# Designing a nanobody against a NIPSNAP domain protein

The target is a NIPSNAP domain-containing protein from Paenibacillaceae.

Target sequence: MKGRGAMFKCFVEYRIASEHCSAYTQWMKARLVDNPHVHLYEGTEQPGLYVEVWEAATEGAAEQMKKERCDERSAWHEMTCWVPGGPSKVHAWIFRAV

Starting nanobody, numbered sequentially along the chain: EVKLVESGGGLVQPGGSLRLSCAASGSLDDFTLVGWYRQTPGKQRDLVADINRGGRPFYGDSVKGRFTISRDNTKNTVYLQMNSLKPEDTAVYYCYGFTTTNELYWGQGTQVTVSS

In silico complex, binder last:
Amino acid sequence: MKGRGAMFKCFVEYRIASEHCSAYTQWMKARLVDNPHVHLYEGTEQPGLYVEVWEAATEGAAEQMKKERCDERSAWHEMTCWVPGGPSKVHAWIFRAV
Amino acid sequence: EVKLVESGGGLVQPGGSLRLSCAASGSLDDFTLVGWYRQTPGKQRDLVADINRGGRPFYGDSVKGRFTISRDNTKNTVYLQMNSLKPEDTAVYYCYGFTTTNELYWGQGTQVTVSS
């Protein structure tokens, strides 16, 4: 149906070590300025647990966002030095709006 | 009903410029994000650029430095200035928008053809 469609979202979840949260927050705020389709949340009962929500208008765009977000060659990889357990503890999933 | 209407597509030579317009039937402030995807035959639509209510833009890597997105809230219109056009920019360009109520809207599309 032209005019209306299903939104897709890529969720990216990780923990940031407490001693790195200030550096992480400063770094991430700068990145959010350049990425208006990305929204950041922190767990209300789990300090240091973060979820990024990436909004996409197609499934293919969501898949590309996930691929780029998790690519070790991208600037996004820099934050994995603040994640306990490293890059393998950054988890990403794509969901369709229902 | 909310509608997005594109205009400004056409045929242009490599190195040329076009400006696309996307007019919203209601208030542009009803959208948290408005922008452009493009589609070549047989492929999915790819994100080109978008802009939020605060005026912060995003550009896909293939268009960064060549395309500029902007918004005019008094005209309820988003513009895509496309400079230094290349044959690979040939596509149908679709305006899209995410509303404050988490709904996705698409325009009908406008053809851009970059050819000698």

Every structure and outcome here comes from computational prediction, and none has been measured in the lab.

## Design 1: F98K

In the starting nanobody, our first reference, Phe98 of CDR3 rests against the target's Met7, Glu55, Ala56 and Ala57. This mutation replaces it with lysine.

Predicted affinity falls sharply, and the complex cannot be modelled with confidence. Lysine might seem a natural partner for Glu55, but the rest of this patch is largely nonpolar, and a flexible, charged chain is probably a poor substitute for a flat ring.

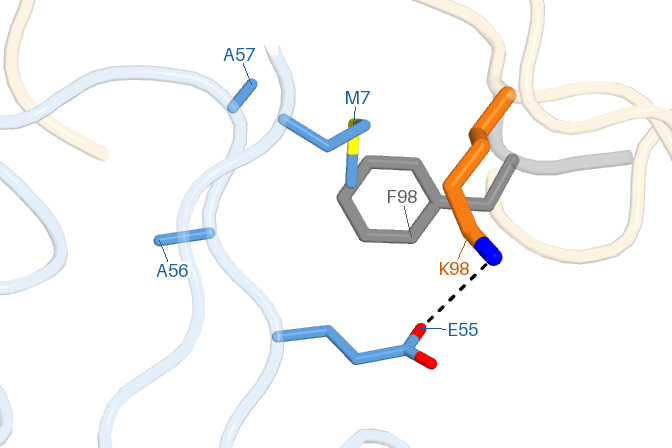
F98K beside the target's Met7, Glu55, Ala56 and Ala57, with the old side chain in gray, the new one in orange and target residues in blue. Only one of the repeated predictions is pictured each time, with dashes for its possible hydrogen bonds; the discussion ignores those that don't recur across predictions.

## Design 2: T100S and N102D

Two CDR3 residues change together. Thr100 has no consistent contact with the target, while Asn102 lies against the target's Met7.

Predicted affinity rises, making this design the reference. Ser100 still has no regular partner. Asp102 keeps the Met7 contact and forms a salt bridge with the target's Lys9, although it also sits near the like-charged Glu55. The salt bridge is a plausible source of the gain, but neither mutation is tested alone.

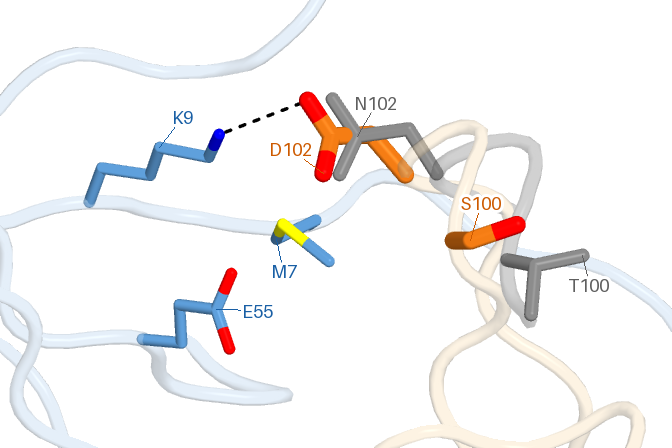
N102D and T100S, with the target's Met7, Lys9 and Glu55.

## Design 3: L104T

Leu104 in CDR3 makes a backbone-to-backbone hydrogen bond with the target's Gly5 and touches both Gly5 and Ala57. Here it becomes threonine.

The mutation raises predicted affinity and joins the reference. Thr104 retains the Gly5 bond and the Ala57 contact, and adds a hydrogen bond to the backbone of the target's Ala6. Nearby, the binder's Asp102 gains a backbone bond with Met7, while its Asp61 is no longer close to the target's Glu68. Threonine offers both a hydroxyl and a methyl group, which may suit a spot where exposed strand backbone meets a small nonpolar surface.

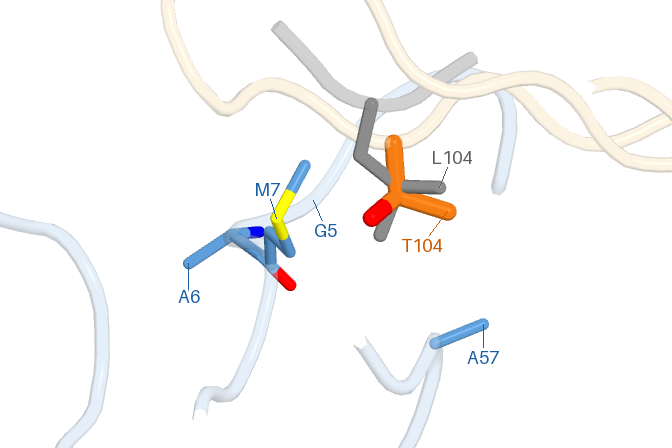
L104T alongside the target's Gly5, Ala6, Met7 and Ala57.

## Design 4: L33S

Leu33 in CDR1 leans on Pro36 and His37 in a target loop. Serine takes its place.

Predicted affinity falls. Ser33 makes no lasting contact with the target, probably because it is too short and polar to cover those rings. The binder's Arg56 picks up a contact with Pro36, and its Asp102 is no longer near Glu55, but these shifts evidently do not compensate. The reference keeps Leu33.

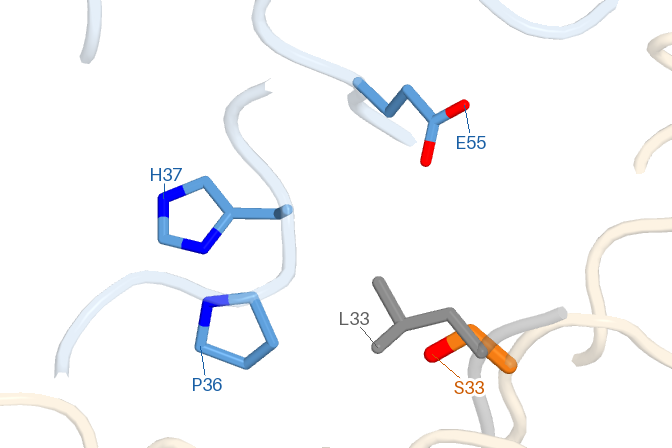
L33S with the target's Pro36, His37 and Glu55.

## Design 5: L33R

The same leucine, with its contacts to the target's Pro36 and His37, now becomes a long, positively charged arginine.

Compared with the reference, predicted affinity drops. Arg33 touches His37 and forms a salt bridge with the target's Glu55, which is again clear of the binder's Asp102. However, both position 33 and the binder's Asn52 lose contact with Pro36. Taken with the serine result, this suggests that nonpolar packing on the proline is worth more here than a new charge pair.

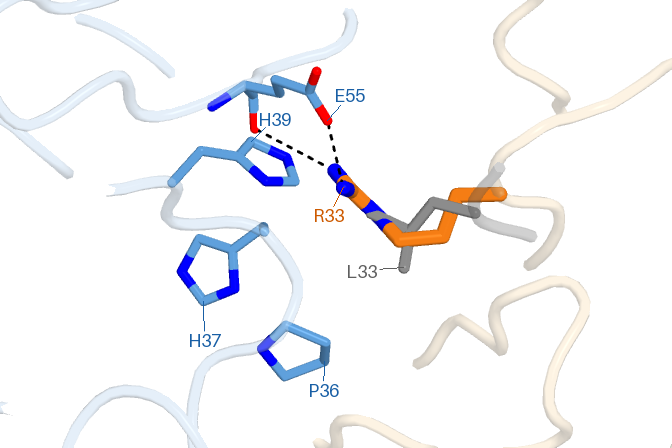
L33R near the target's Pro36, His37, His39 and Glu55.

## Design 6: F98W

Tryptophan replaces the binder's Phe98, putting a larger aromatic group at the position that contacts the target's Met7, Glu55, Ala56 and Ala57.

The result is a steep fall in predicted affinity, with no reliable binding arrangement to inspect. Being aromatic is apparently not enough. The double ring may be too bulky for the space that phenylalanine fills.

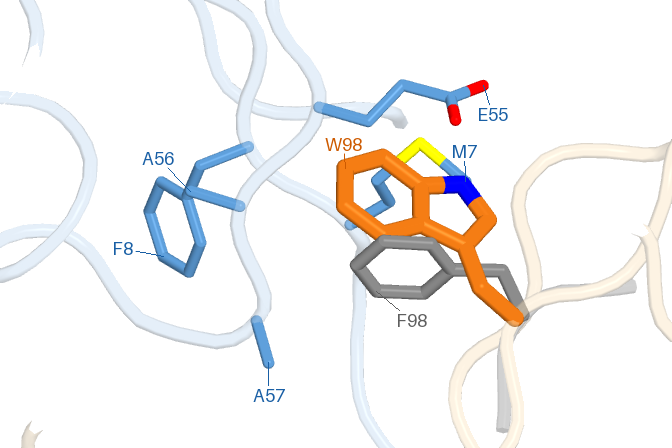
F98W laid onto the earlier design's pose, with the target's Met7, Phe8, Glu55, Ala56 and Ala57.

## Design 7: L33S and F98W

This design shrinks the binder's Leu33, which touches the target's Pro36 and His37, and enlarges its Phe98, which touches Met7 and the stretch from Glu55 to Ala57.

Predicted affinity ends up far below the reference, and the nanobody's placement is uncertain. Each mutation is unfavorable alone, and there is no sign that a smaller residue at 33 makes room for a larger one at 98.

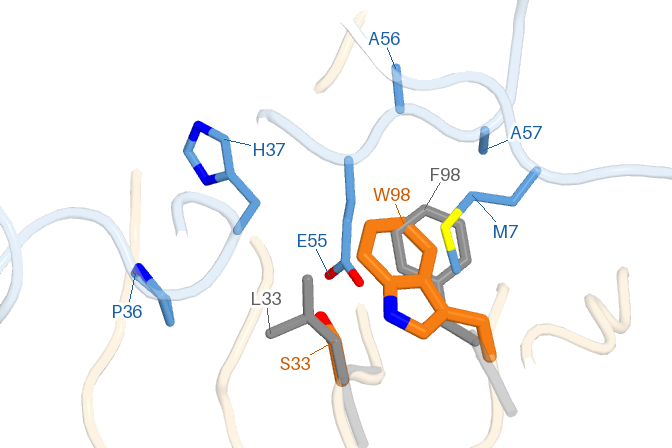
F98W and L33S laid onto the earlier design's pose, with the target's Met7, Pro36, His37, Glu55, Ala56 and Ala57.

## Design 8: F58I

Phe58 in CDR2 also sits against the target's Pro36 and His37. Isoleucine keeps the position hydrophobic but removes the ring.

Predicted affinity falls a long way, and no dependable model of the complex emerges. Aromatic rings often pack well against proline and histidine, so the likely problem is that a branched aliphatic chain cannot supply the same flat face.

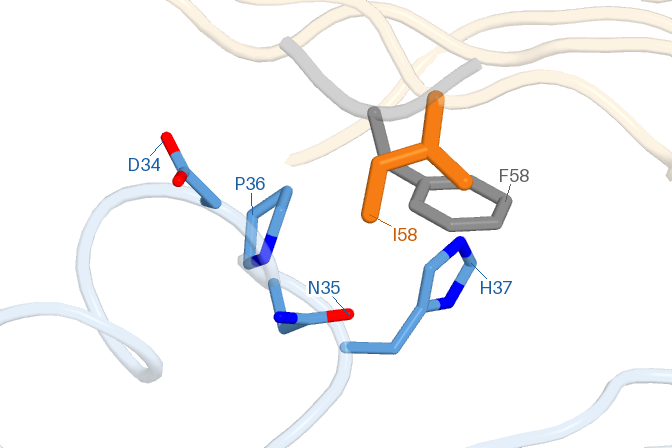
F58I beside the target's Asp34, Asn35, Pro36 and His37.

## Design 9: T99A

Thr99 in CDR3 only grazes the target's Met7. The mutation trims it to alanine.

This lowers predicted affinity, so threonine stays. Ala99 brushes Met7 much as before, and the contacts do not explain the loss. Threonine might help hold the shape of CDR3.

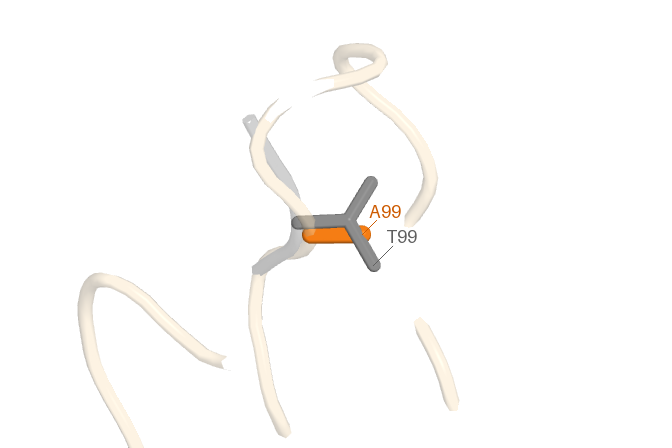
T99A, with no target residue close enough to be drawn.

## Design 10: T104S

The binder's Thr104 hydrogen-bonds to the backbone of the target's Gly5 and Ala6 and rests on its Ala57. Serine keeps the hydroxyl and drops the methyl.

For so small a change, the fall in predicted affinity is large. Ser104 preserves the backbone pairing with Gly5, but its other hydrogen bond now goes to Gly5 instead of Ala6, and the Ala57 contact disappears. Leucine and threonine both reach Ala57, suggesting that some nonpolar bulk matters here. The methyl may also help orient the hydroxyl.

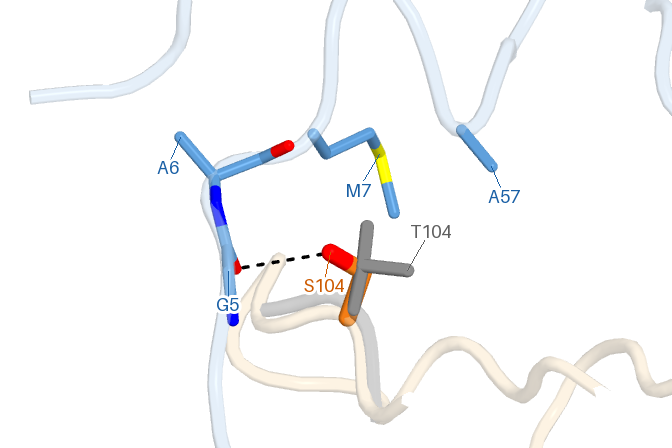
T104S with the target's Gly5, Ala6, Met7 and Ala57.

## Design 11: F58Y and T104H

The binder's Phe58, which contacts the target's Pro36 and His37, gains a hydroxyl. Its Thr104, which contacts Gly5, Ala6 and Ala57, becomes histidine.

Together the mutations send predicted affinity sharply down and leave the binding mode unresolved. Histidine's ring could be an awkward fit so near the target backbone, but this design alone cannot tell us which mutation is responsible.

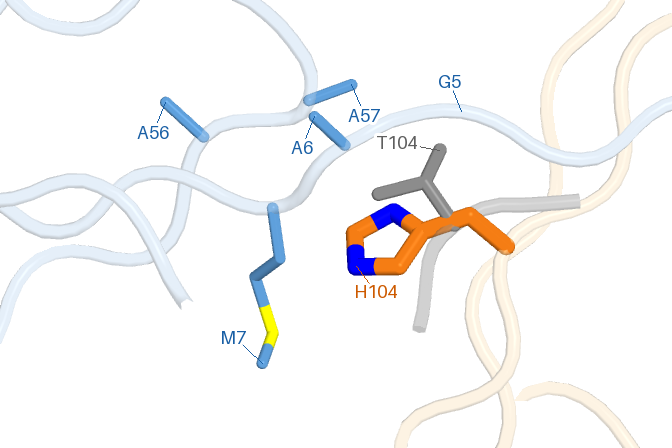
T104H near the target's Gly5, Ala6, Met7, Ala56 and Ala57.

## Design 12: P57A

Pro57 in CDR2 makes only glancing contact with the target's Asp34 and Pro36. Here it becomes alanine.

Predicted affinity rises, and P57A is carried into the reference. The new alanine remains peripheral, skimming Val33, Asp34 and Pro36. The gains appear around it: the binder's Asp50 forms a hydrogen bond with the target's His37, and its Phe58 now also touches Asn35. Removing proline's backbone constraint may let CDR2 settle more closely against this loop.

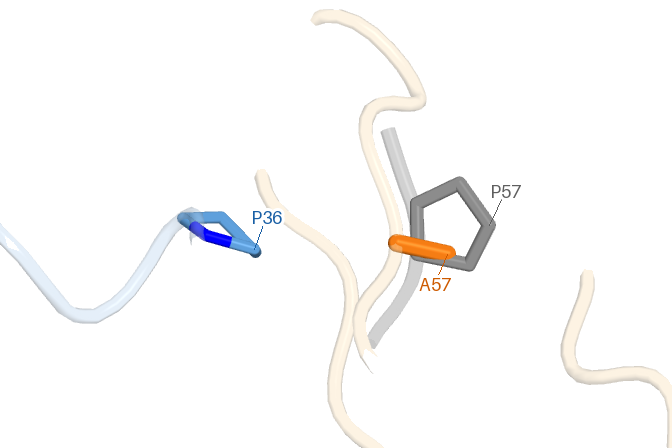
P57A next to the target's Pro36.

## Design 13: F98Q and Y105R

Glutamine replaces the binder's Phe98 on the target patch of Met7, Glu55, Ala56 and Ala57. Arginine replaces Tyr105, a CDR3 residue lying against the target's Arg4.

A large drop in predicted affinity follows. Gln98 retains only the Met7 contact, and the binder's Thr104 loses its bond to Ala6. Arg105 still touches Arg4, but brings positive charges together. Lost packing and repulsion could both contribute, and their effects cannot be separated here.

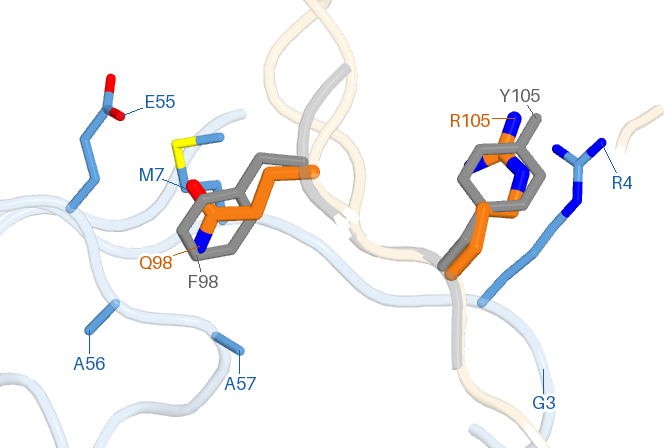
F98Q and Y105R with the target's Gly3, Arg4, Met7, Glu55, Ala56 and Ala57.

## Design 14: F98Y

This mutation adds just a hydroxyl to the binder's Phe98, the ring that contacts the target's Met7, Glu55, Ala56 and Ala57.

Predicted affinity falls steeply. Tyr98 hydrogen-bonds to Glu55 and still touches it and Met7, but leaves both alanines. Elsewhere, the binder loses Asp102's packing on Met7, Thr104's bond to Ala6 and Phe58's contact with Asn35. Accommodating the hydroxyl seems to displace the ring and unsettle the wider interface, at a cost the new bond cannot repay.

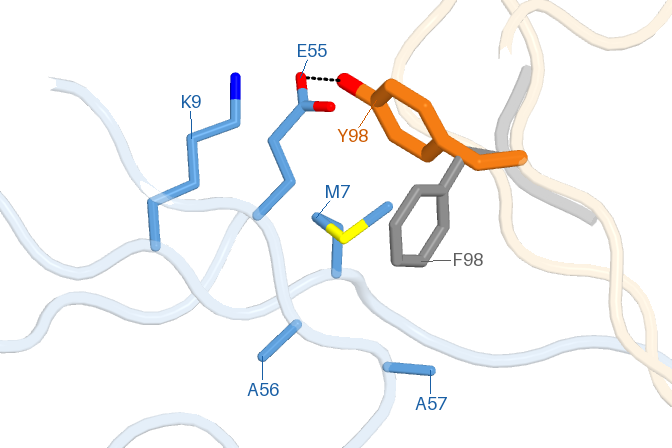
F98Y among the target's Met7, Lys9, Glu55, Ala56 and Ala57.

## Design 15: R56G

Arg56 in CDR2 lies against the target's Val33. Glycine removes its side chain entirely.

Predicted affinity holds roughly steady, and the reference keeps arginine. Gly56 comes only into faint contact with Val33 and Pro36, which suggests that the arginine's packing contributes little.

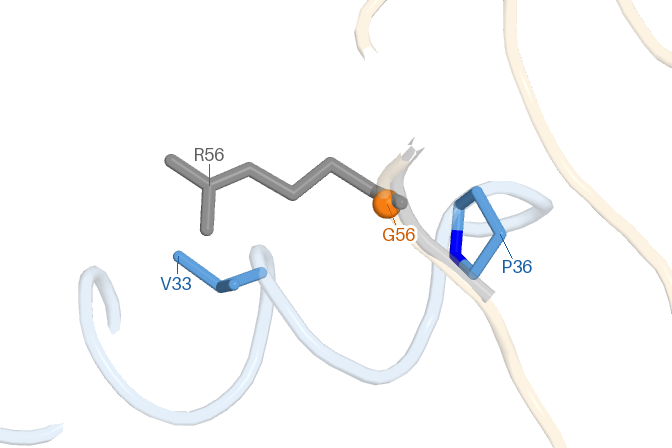
R56G with the target's Val33 and Pro36.

## Design 16: F58Y

The binder's Phe58, now touching the target's Asn35, Pro36 and His37, becomes tyrosine with no accompanying mutation.

There is essentially no change in predicted affinity, so the reference stands. Tyr58 makes the same contacts, supporting the idea that the ring is what counts. This also points to T104H as the likelier cause of the fall in design 11, though that design lacked P57A.

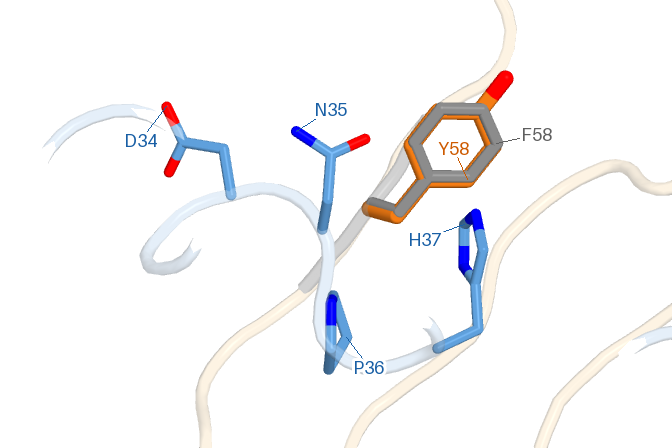
F58Y beside the target's Asp34, Asn35, Pro36 and His37.

## What this target wants from a binder

The best overall is design 12, which carries P57A, T100S, N102D and L104T. Its predicted affinity is far above that of the starting nanobody, and its interface is modelled with confidence.

Final sequence: EVKLVESGGGLVQPGGSLRLSCAASGSLDDFTLVGWYRQTPGKQRDLVADINRGGRAFYGDSVKGRFTISRDNTKNTVYLQMNSLKPEDTAVYYCYGFTSTDETYWGQGTQVTVSS

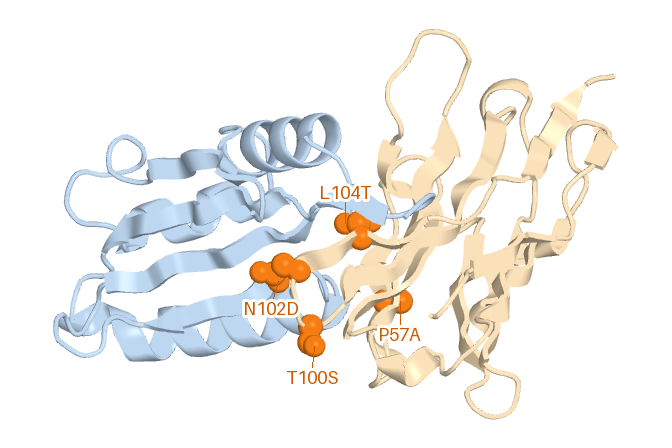
The whole final complex, with the target in pale blue, the binder in pale orange and the side chains that differ from the start as orange spheres.

Along the target's N-terminal stretch and the patch around its Ala57, the predictions favor a closely fitted CDR3. Binder position 98 prefers phenylalanine over every alternative tried. Position 104 does best with threonine, which combines hydrogen bonding with nonpolar packing. Aspartate at 102, introduced together with Ser100, pairs with the target's Lys9, and threonine beats alanine at 99. The binder's Glu103 forms a salt bridge with the target's Arg4, while its Tyr37, Tyr96 and Trp106 pack on the target's Ala57, though these positions are untested.

At the target's Pro36 and His37, the predictions favor leucine at binder position 33 and an aromatic ring, phenylalanine or tyrosine, at 58. Alanine is preferred to proline at binder position 57, and the side chain at 56 appears dispensable.

The predictions argue against added bulk or polarity at 98, losing the ring at 58, and serine or probably histidine at 104. They also discourage trading nonpolar packing for a bond to the target's Glu55: both Arg33 and Tyr98 make such a bond, and both lower predicted affinity.